Designing a minibinder for tubulin polymerization-promoting protein family member 2

A helical tyrosine, bordered by leucines and a phenylalanine, marks the site on this target, tubulin polymerization-promoting protein family member 2 from Lygus hesperus. The binder is a helical protein of 65 residues.

Target sequence: MPENAVISSDLKALYEELYKVYTRYCQLGNHHTTTHLDSRSWKKLVMESGLLGGTYTRNDIDLTFVRVRTRQSNTINFEQFLQALDEVAHRSHNDINQVIYKVCSFYSSYTCDIPLPYSLCIHRSPL

Starting binder: MKEKEEKSEDRMAEALVEVAEDSGSIELIDGFAKFLERRAKRKNNKRYRKAAKLIKAILKRAEKQ

In silico complex, binder last:
């Protein structure tokens, strides 16, 4: 069934893009790496992607990072990043793919040429 | 909403396996495997368990490089 392959392909592209977003925010951090996301960059990602609202508040941003990080580390890896997004989704009562879509949509509209639904890009005024 | 969420999550497992198969990044492959394993336990989801096992096999193959 070609439709099933196309649907899987759409989610495939989304999760490939998510990894790119993670690595870019790692590079913007103090460590300038592709494998370690610090708390400042995590907060920046959350705020820029428009993930705040309702039951997921500004206070939750730092708590989410602390809950997923290794106790002796001040950064999170990609697996922990996925867990953090899962926590955002759970606390927001949203599907994780909706959260990931918001993250990838903002990043795409901010740094990429390809338009995504404008209504999902509310973190910044793009004009 | 709940029915759409369940169907969407089932498709997620399939997509993550496909991304892992095409990726050369150990961090991505390991991350997806651990993420799906955690979700499989939380949601008691057979599809997530199966996908996590497949991605772990991909990881082992990649680590031998």
């Amino acid at each position: 069934m070609p439709e099933n392959a196309v649907i899987s392909s759409d989610l495939k592209a989304l999760y490939e893009e998510l990894y790119k977003v993670y690595t870019r925010y790692c590079q913007l951090g103090n460590h300038h790496t592709t494998t370690h996301l610090d708390s400042r960059s995590w907060k920046k990602l959350v705020m820029e992607s428009g993930l705040l609202g309702g039951t997921y508040t500004r206070n939750d941003i730092d708590l989410t990072f602390v809950r997923v990080r290794t106790r002796q580390s001040n950064t999170i890896n990609f697996e922990q990043f996925l867990q953090a997004l899962d926590e955002v989704a759970h606390r927001s009562h949203n599907d994780i793919n909706q959260v990931i879509y918001k993250v990838c949509s903002f990043y795409s509209s901010y740094t990429c040429d390809i338009p995504l639904p404008y209504s999902l890009c509310i973190h910044r005024s793009p004009l | 909403m709940k029915e759409k969420e369940e169907k969407s999550e089932d498709r997620m497992a399939e997509a993550l396996v496909e991304v892992a198969e095409d990726s050369g990044s150990i961090e991505l492959i390991d991350g997806f495997a651990k993420f799906l394993e955690r979700r499989a336990k939380r949601k008691n989801n057979k599809r997530y368990r199966k996908a996590a096992k497949l991605i772990k096999a991909i990881l082992k193959r990649a680590e031998k490089q």

All structures and outcomes here are computed from models of the complex, not measured. Each variant is made from, and compared with, the best design so far, called the parent sequence. Replacements are always in the binder, and target residues are labelled as such.

1. Q: Ala15 rests on target Leu11, Phe32 on target Tyr15, Phe78 and Leu82, and Arg39 pairs with target Asp86. Before I order Ala15Leu/Phe32Met/Arg39Lys, does it hurt binding? A: Yes, predicted binding suffers badly. No reliable placement emerges, so contacts cannot show which replacement is responsible.

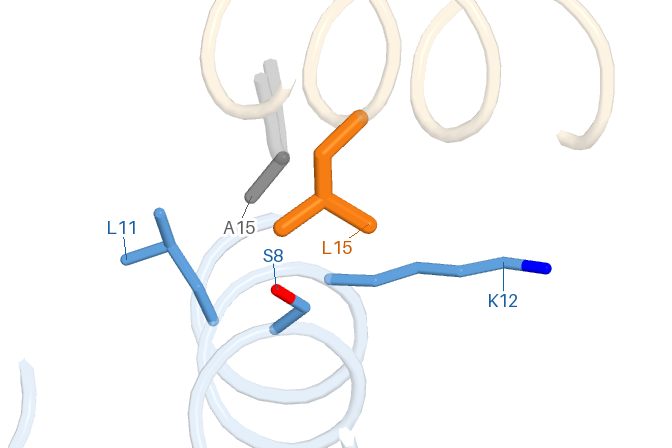
Ala15Leu beside target Ser8, Leu11 and Lys12, with the old side chain gray, the new one orange and target residues blue. The close-ups each come from a single predicted structure, whose polar contacts are dashed; the text counts only contacts that most of the models share.

2. Q: Met1 has no lasting contact, Ala15 meets target Leu11, and Arg39 bridges to target Asp86. I need to at least match the parent sequence; does Met1Thr/Ala15Tyr/Arg39Trp clear that bar? A: No, it is predicted to fall far short. Its position is uncertain, but the rings may crowd the interface, and tryptophan cannot form a salt bridge.

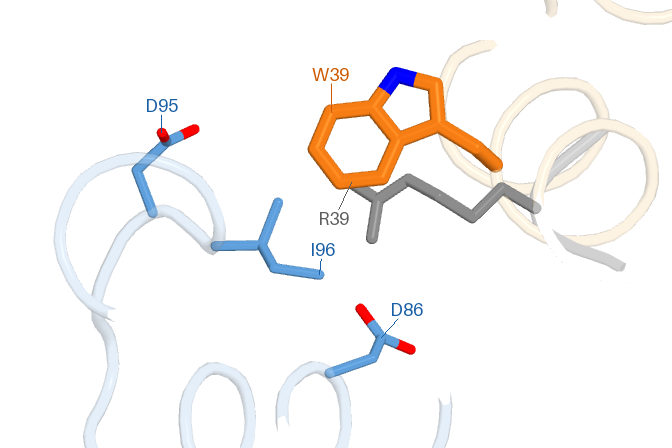
Arg39Trp beside target Asp86, Asp95 and Ile96.

3. Q: Glu9 has no regular partner, while Ala15 lies against target Leu11. Is binding worse or better with Glu9Asn/Ala15Gln? A: Far worse, by prediction, with no dependable binding geometry. Position 15 may lack room for glutamine.

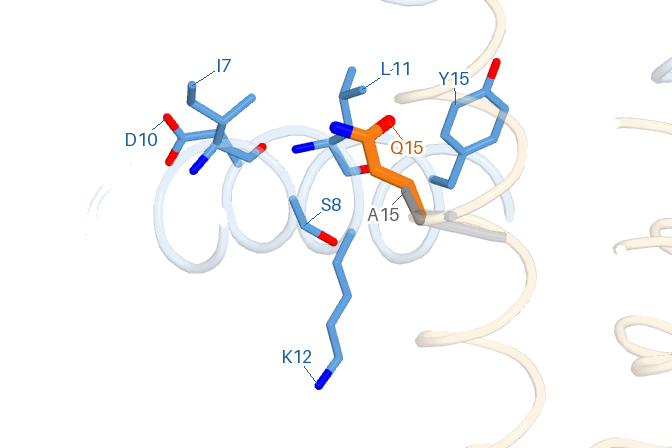
Ala15Gln overlaid on the parent's pose, near target Ser8, Leu11 and Lys12.

4. Q: Arg11 grazes target Leu11, on which Ala15 sits. What does Arg11Met/Ala15Gln do to binding? A: It greatly impairs modelled binding. Met11 reaches target Asn4 and Ile7, while Gln15 hydrogen-bonds to target Ser8 and still meets target Leu11. These contacts do not explain the loss, though enlarging Ala15 is common to every variant so far.

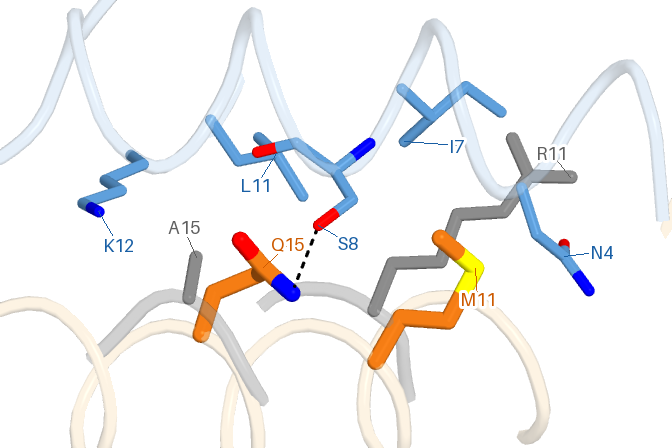
Arg11Met/Ala15Gln beside target Asn4, Ile7, Ser8 and Leu11.

5. Q: Met12 contacts target Tyr15 and Ile96, and Asp22 pairs with target Lys12. Glu27 lies on target Thr35 and Phe78, hydrogen-bonding to the latter's backbone. Does Met12Ala/Asp22Asn/Glu27Asp favour or disfavour binding? A: It strongly disfavours predicted binding. Ala12 and Asp27 only brush the target, and Asn22 loses the salt bridge. Shorter reach and lost charge probably loosen both helices' hold.

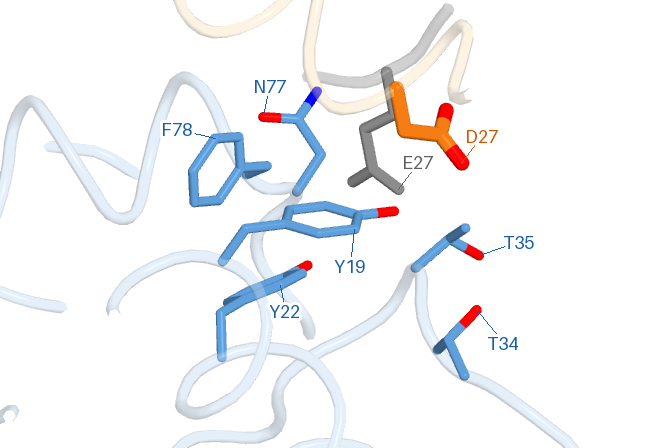
Glu27Asp beside target Tyr19, Thr35 and Phe78.

6. Q: Glu5 makes no consistent contact, and Arg39 pairs with target Asp86. Before Glu5Asp/Arg39Asn goes on the order sheet, does it hurt binding? A: Yes, computed binding suffers. Asp5 stays unengaged and Asn39 hardly reaches target Asp86. The lost salt bridge is the likely cost, despite a new contact between Ala15 and target Tyr15.

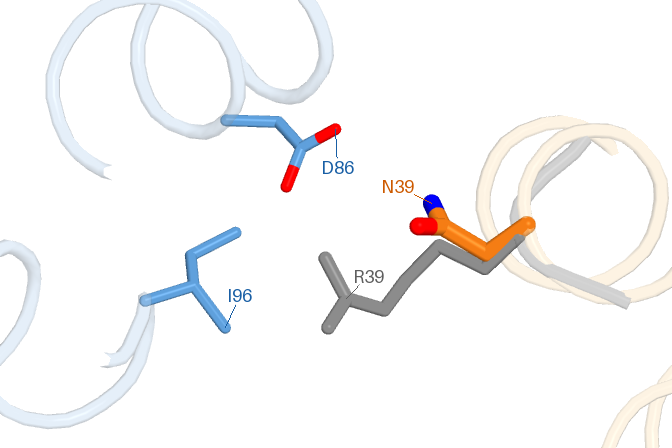
Arg39Asn beside target Asp86 and Ile96.

7. Q: Val19 leans on target Lys12 and Glu16, and Glu27 on target Thr35 and Phe78. Is Val19Ala/Glu27His at least as good as the parent sequence? A: Yes, it is predicted to surpass it, and both replacements carry forward. Ala19 retains only target Glu16, while His27 gives up the backbone hydrogen bond and lies against target Tyr19 and Thr35. A ring may suit that aromatic neighbourhood, or alanine may ease crowding.

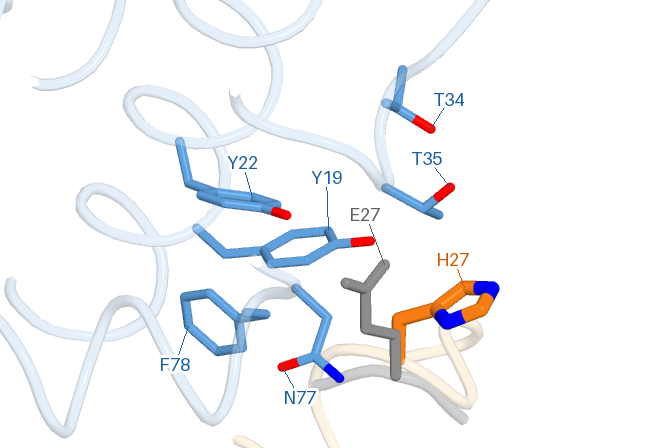
Glu27His beside target Tyr19, Thr35 and Phe78.

8. Q: Met12 now touches target Tyr15, and His27 target Tyr19 and Thr35. Is binding worse or better with Met12Asn/His27Trp? A: Much worse in the prediction, which cannot place the binder reliably. Asparagine may be too polar for the hydrophobic patch, or tryptophan too large for histidine's place.

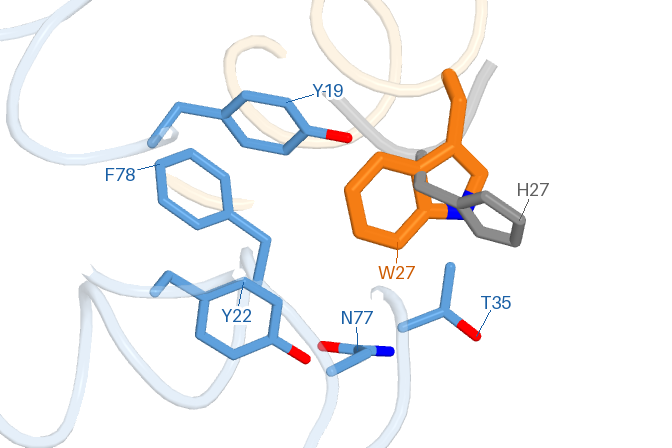
His27Trp beside target Tyr19, Tyr22, Thr35 and Phe78.

9. Q: Glu18 rests on target Lys12 and Leu28 on target Tyr19, while Arg38 pairs with target Glu79 and touches target Gln83. What does Glu18Ala/Leu28Met/Arg38Lys do to binding? A: It enhances predicted binding and becomes the parent sequence. Ala18 and Lys38 keep those partners, and Met28 adds target Glu16. Elsewhere, Glu14 hydrogen-bonds to target Ser8 and Phe35 reaches target Gln83, while Ala19 loosens from target Glu16. Flexible methionine may fit better, though its contribution is not isolated.

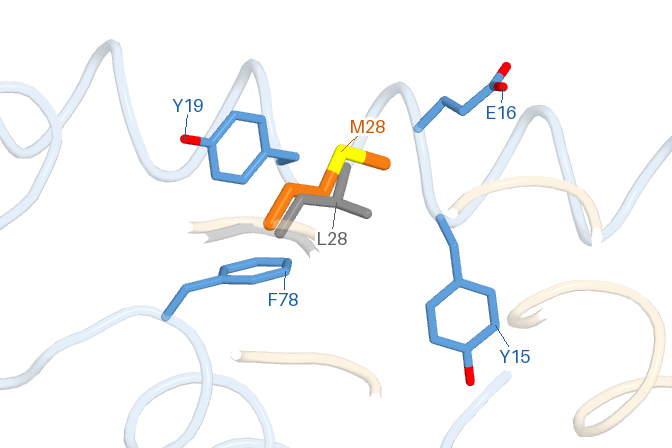
Leu28Met beside target Tyr15, Glu16, Tyr19 and Phe78.

10. Q: Leu16 meets target Tyr15, and Met28 spans target Glu16 and Tyr19. Does Leu16Phe/Met28Phe favour or disfavour binding? A: It heavily disfavours modelled binding. Phe16 and Ala15 both touch target Tyr15, and Phe28 sits among target Tyr15, Tyr19 and Phe78. The contacts leave the loss unexplained; perhaps rigid rings fit poorly here.

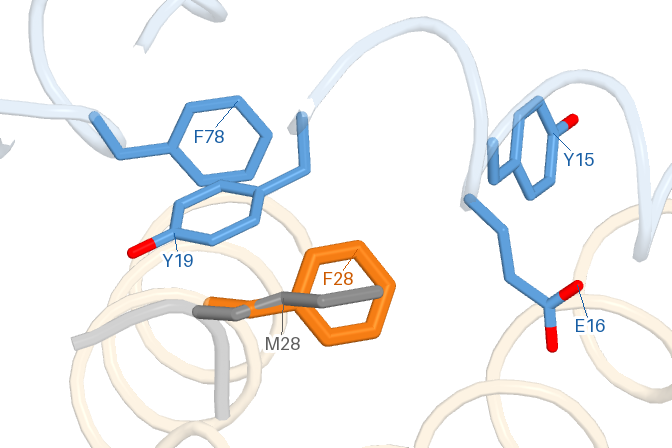
Met28Phe beside target Tyr15, Glu16, Tyr19 and Phe78.

11. Q: Ala18 touches target Lys12, Phe32 nestles among target Tyr15, Phe78 and Leu82, and Arg39 pairs with target Asp86. Before I order Ala18Gly/Phe32Tyr/Arg39Lys, does it hurt binding? A: No, it is predicted to be essentially neutral, and is not kept. Gly18 only grazes its partner, while Ala15 gains target Tyr15. Tyr32 preserves the packing and hydrogen-bonds to the backbone of target Tyr15. Lys39 keeps the salt bridge, suggesting that either positive side chain serves.

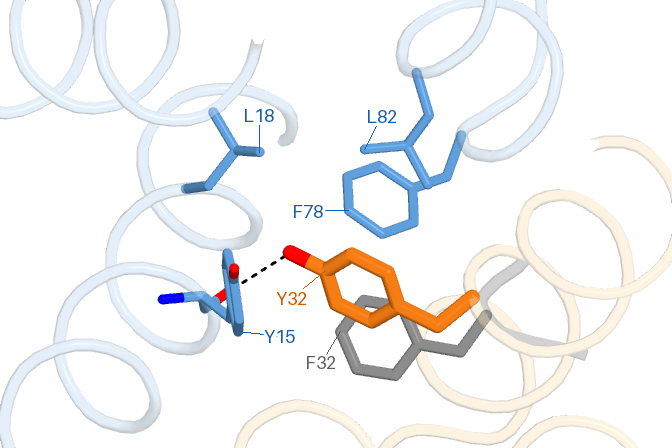
Phe32Tyr beside target Tyr15, Phe78 and Leu82.

12. Q: His27 contacts target Tyr19, Thr35, Asn77 and Phe78, hydrogen-bonding to the last one's backbone. Phe35 covers target Leu82, Gln83, Asp86 and Ile96, and Arg39 pairs with that aspartate. Does His27Leu/Phe35Trp/Arg39Tyr at least match the parent sequence? A: No, predicted binding falls far short, without a trustworthy placement. Leucine's side chain cannot hydrogen-bond, tyrosine lacks the charge and tryptophan adds bulk; any could contribute.

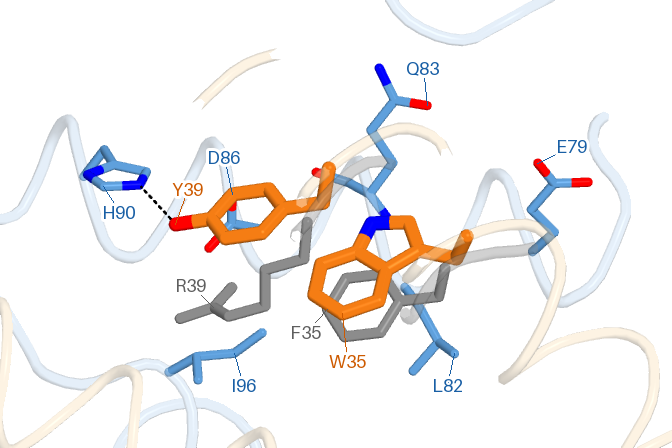
Phe35Trp/Arg39Tyr beside target Leu82, Gln83, Asp86 and Ile96.

13. Q: Glu14 hydrogen-bonds to target Ser8, and Gly31 skims target Phe78, Glu79 and Leu82. Lys38 pairs with target Glu79 and touches target Gln83. Is binding worse or better with Glu14Asp/Gly31Ala/Lys38Phe? A: Worse, as modelled. Asp14 disengages, Ala31 meets target Phe78 and Glu79, and Phe38 lies on target Gln83 and Asp86. The added packing apparently cannot repay the lost hydrogen bond and salt bridge.

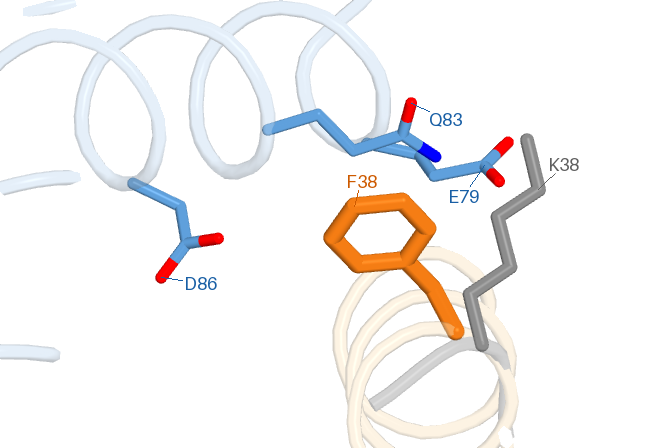
Lys38Phe beside target Glu79, Gln83 and Asp86.

14. Q: Glu14 hydrogen-bonds to target Ser8, Leu16 meets target Tyr15, and Phe32 contacts target Tyr15, Phe78 and Leu82. What does Glu14Thr/Leu16Gln/Phe32Gln do to binding? A: It severely impairs predicted binding, leaving the arrangement uncertain. Burying polar amides against this hydrophobic patch is probably costly.

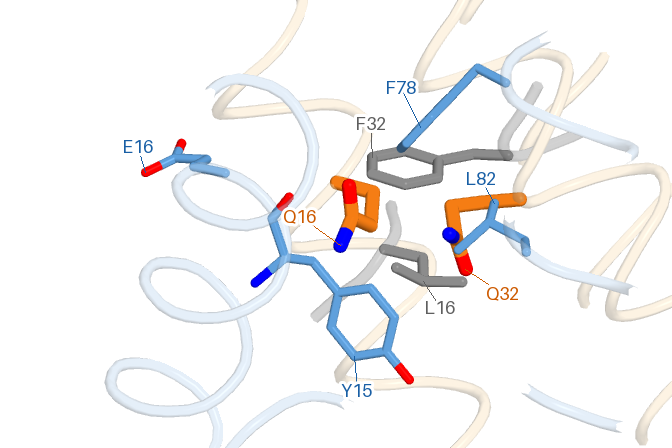
Leu16Gln/Phe32Gln overlaid on the parent's pose, near target Tyr15, Phe78 and Leu82.

15. Q: Ala19 brushes target Lys12 and Glu16, while Arg39 and Arg42 both pair with target Asp86. Does Ala19Leu/Arg39Asp/Arg42Lys favour or disfavour binding? A: It strongly disfavours computed binding. Asp39 puts a negative charge beside target Asp86, and Lys42 loses contact. Leu19 meets target Glu16, while Ala15 and Ala18 leave target Lys12. Repulsion likely replaces attraction, and leucine may also prop the first helix away.

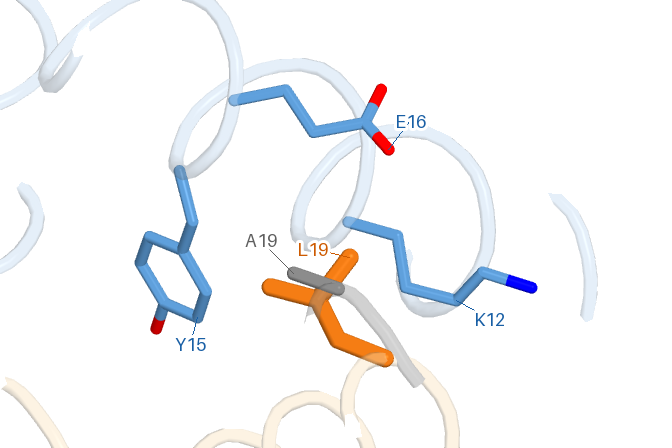
Ala19Leu beside target Lys12, Tyr15 and Glu16.

16. Q: Arg11 skims target Ile7, Ser8 and Leu11, Glu14 hydrogen-bonds to that serine, and Phe32 contacts target Tyr15, Phe78 and Leu82. I need to at least equal the parent sequence; does Arg11Ile/Glu14Arg/Phe32Leu qualify? A: Yes, it is predicted to surpass it, and is kept. Ile11 settles on target Ile7 and Ser8, Arg14 merely grazes the serine, and Leu32 retains only target Phe78. Met12 shifts from target Tyr15 to target Leu11, and Ala15 gains a backbone hydrogen bond with target Ser8. Closer seating of the first helix may explain the joint gain.

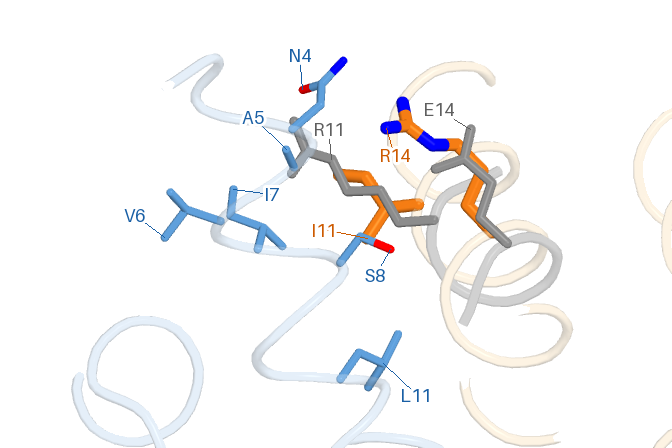
Arg11Ile/Glu14Arg beside target Ile7, Ser8 and Leu11.

17. Q: Arg39 pairs with target Asp86, while Lys60, on the third helix, has no lasting contact. Is binding worse or better with Arg39Lys/Lys60Arg? A: Neither; predicted binding is about unchanged, and the parent sequence stays. Lys39 preserves the bridge, Arg60 remains unengaged, and Arg42 adds a hydrogen bond to target Gln83. Conserving the charge probably suffices.

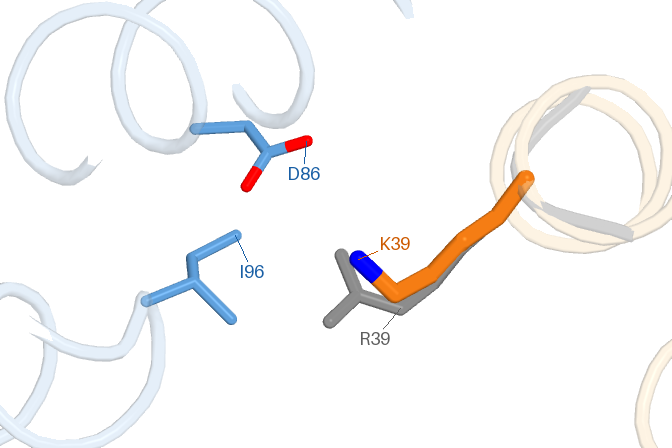
Arg39Lys beside target Asp86 and Ile96.

The best design is variant 16, carrying Arg11Ile/Glu14Arg/Glu18Ala/Val19Ala/Glu27His/Leu28Met/Phe32Leu/Arg38Lys. Its interface is confidently modelled, and its predicted binding is far better than the starting binder's.

Final binder: MKEKEEKSEDIMARALVAAAEDSGSIHMIDGLAKFLEKRAKRKNNKRYRKAAKLIKAILKRAEKQ

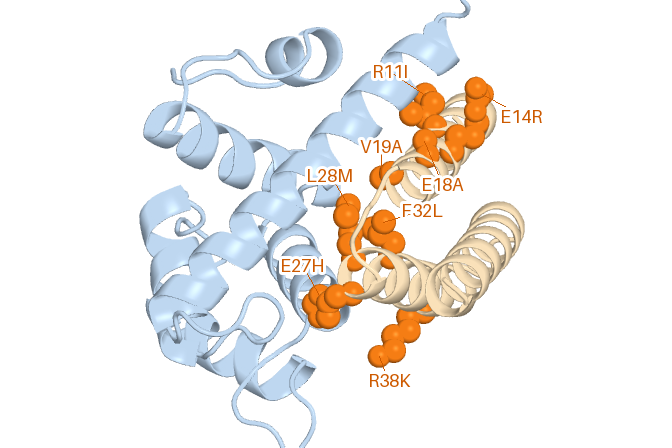
The final complex, with the target pale blue, the binder pale orange and side chains that differ from the start as orange spheres.

On the binder's first helix, the predictions favour hydrophobic Ile11, Met12 and Leu16 against target Ile7, Leu11 and Tyr15. They favour alanine at 15, 18 and 19, probably for close approach, with Asp22 pairing with target Lys12. In the following loop, Ser25 hydrogen-bonds to target Tyr19.

On the second helix, they favour His27 beside target Thr35 and Asn77, and nonpolar Met28, Leu32 and Phe35 across target Tyr19, Phe78, Leu82 and Ile96. Positive side chains suit the acidic edge: Lys38 for target Glu79, and Arg42 plus arginine or lysine at 39 for target Asp86.

Since replacements come in groups, these individual preferences remain inferences. The predictions argue against enlarging binder position 15, putting polar amides at 12, 16 or 32, adding phenylalanines at 16 and 28 together, placing tryptophan at 27 or 35, and removing or reversing the positive charges that face the target's acids.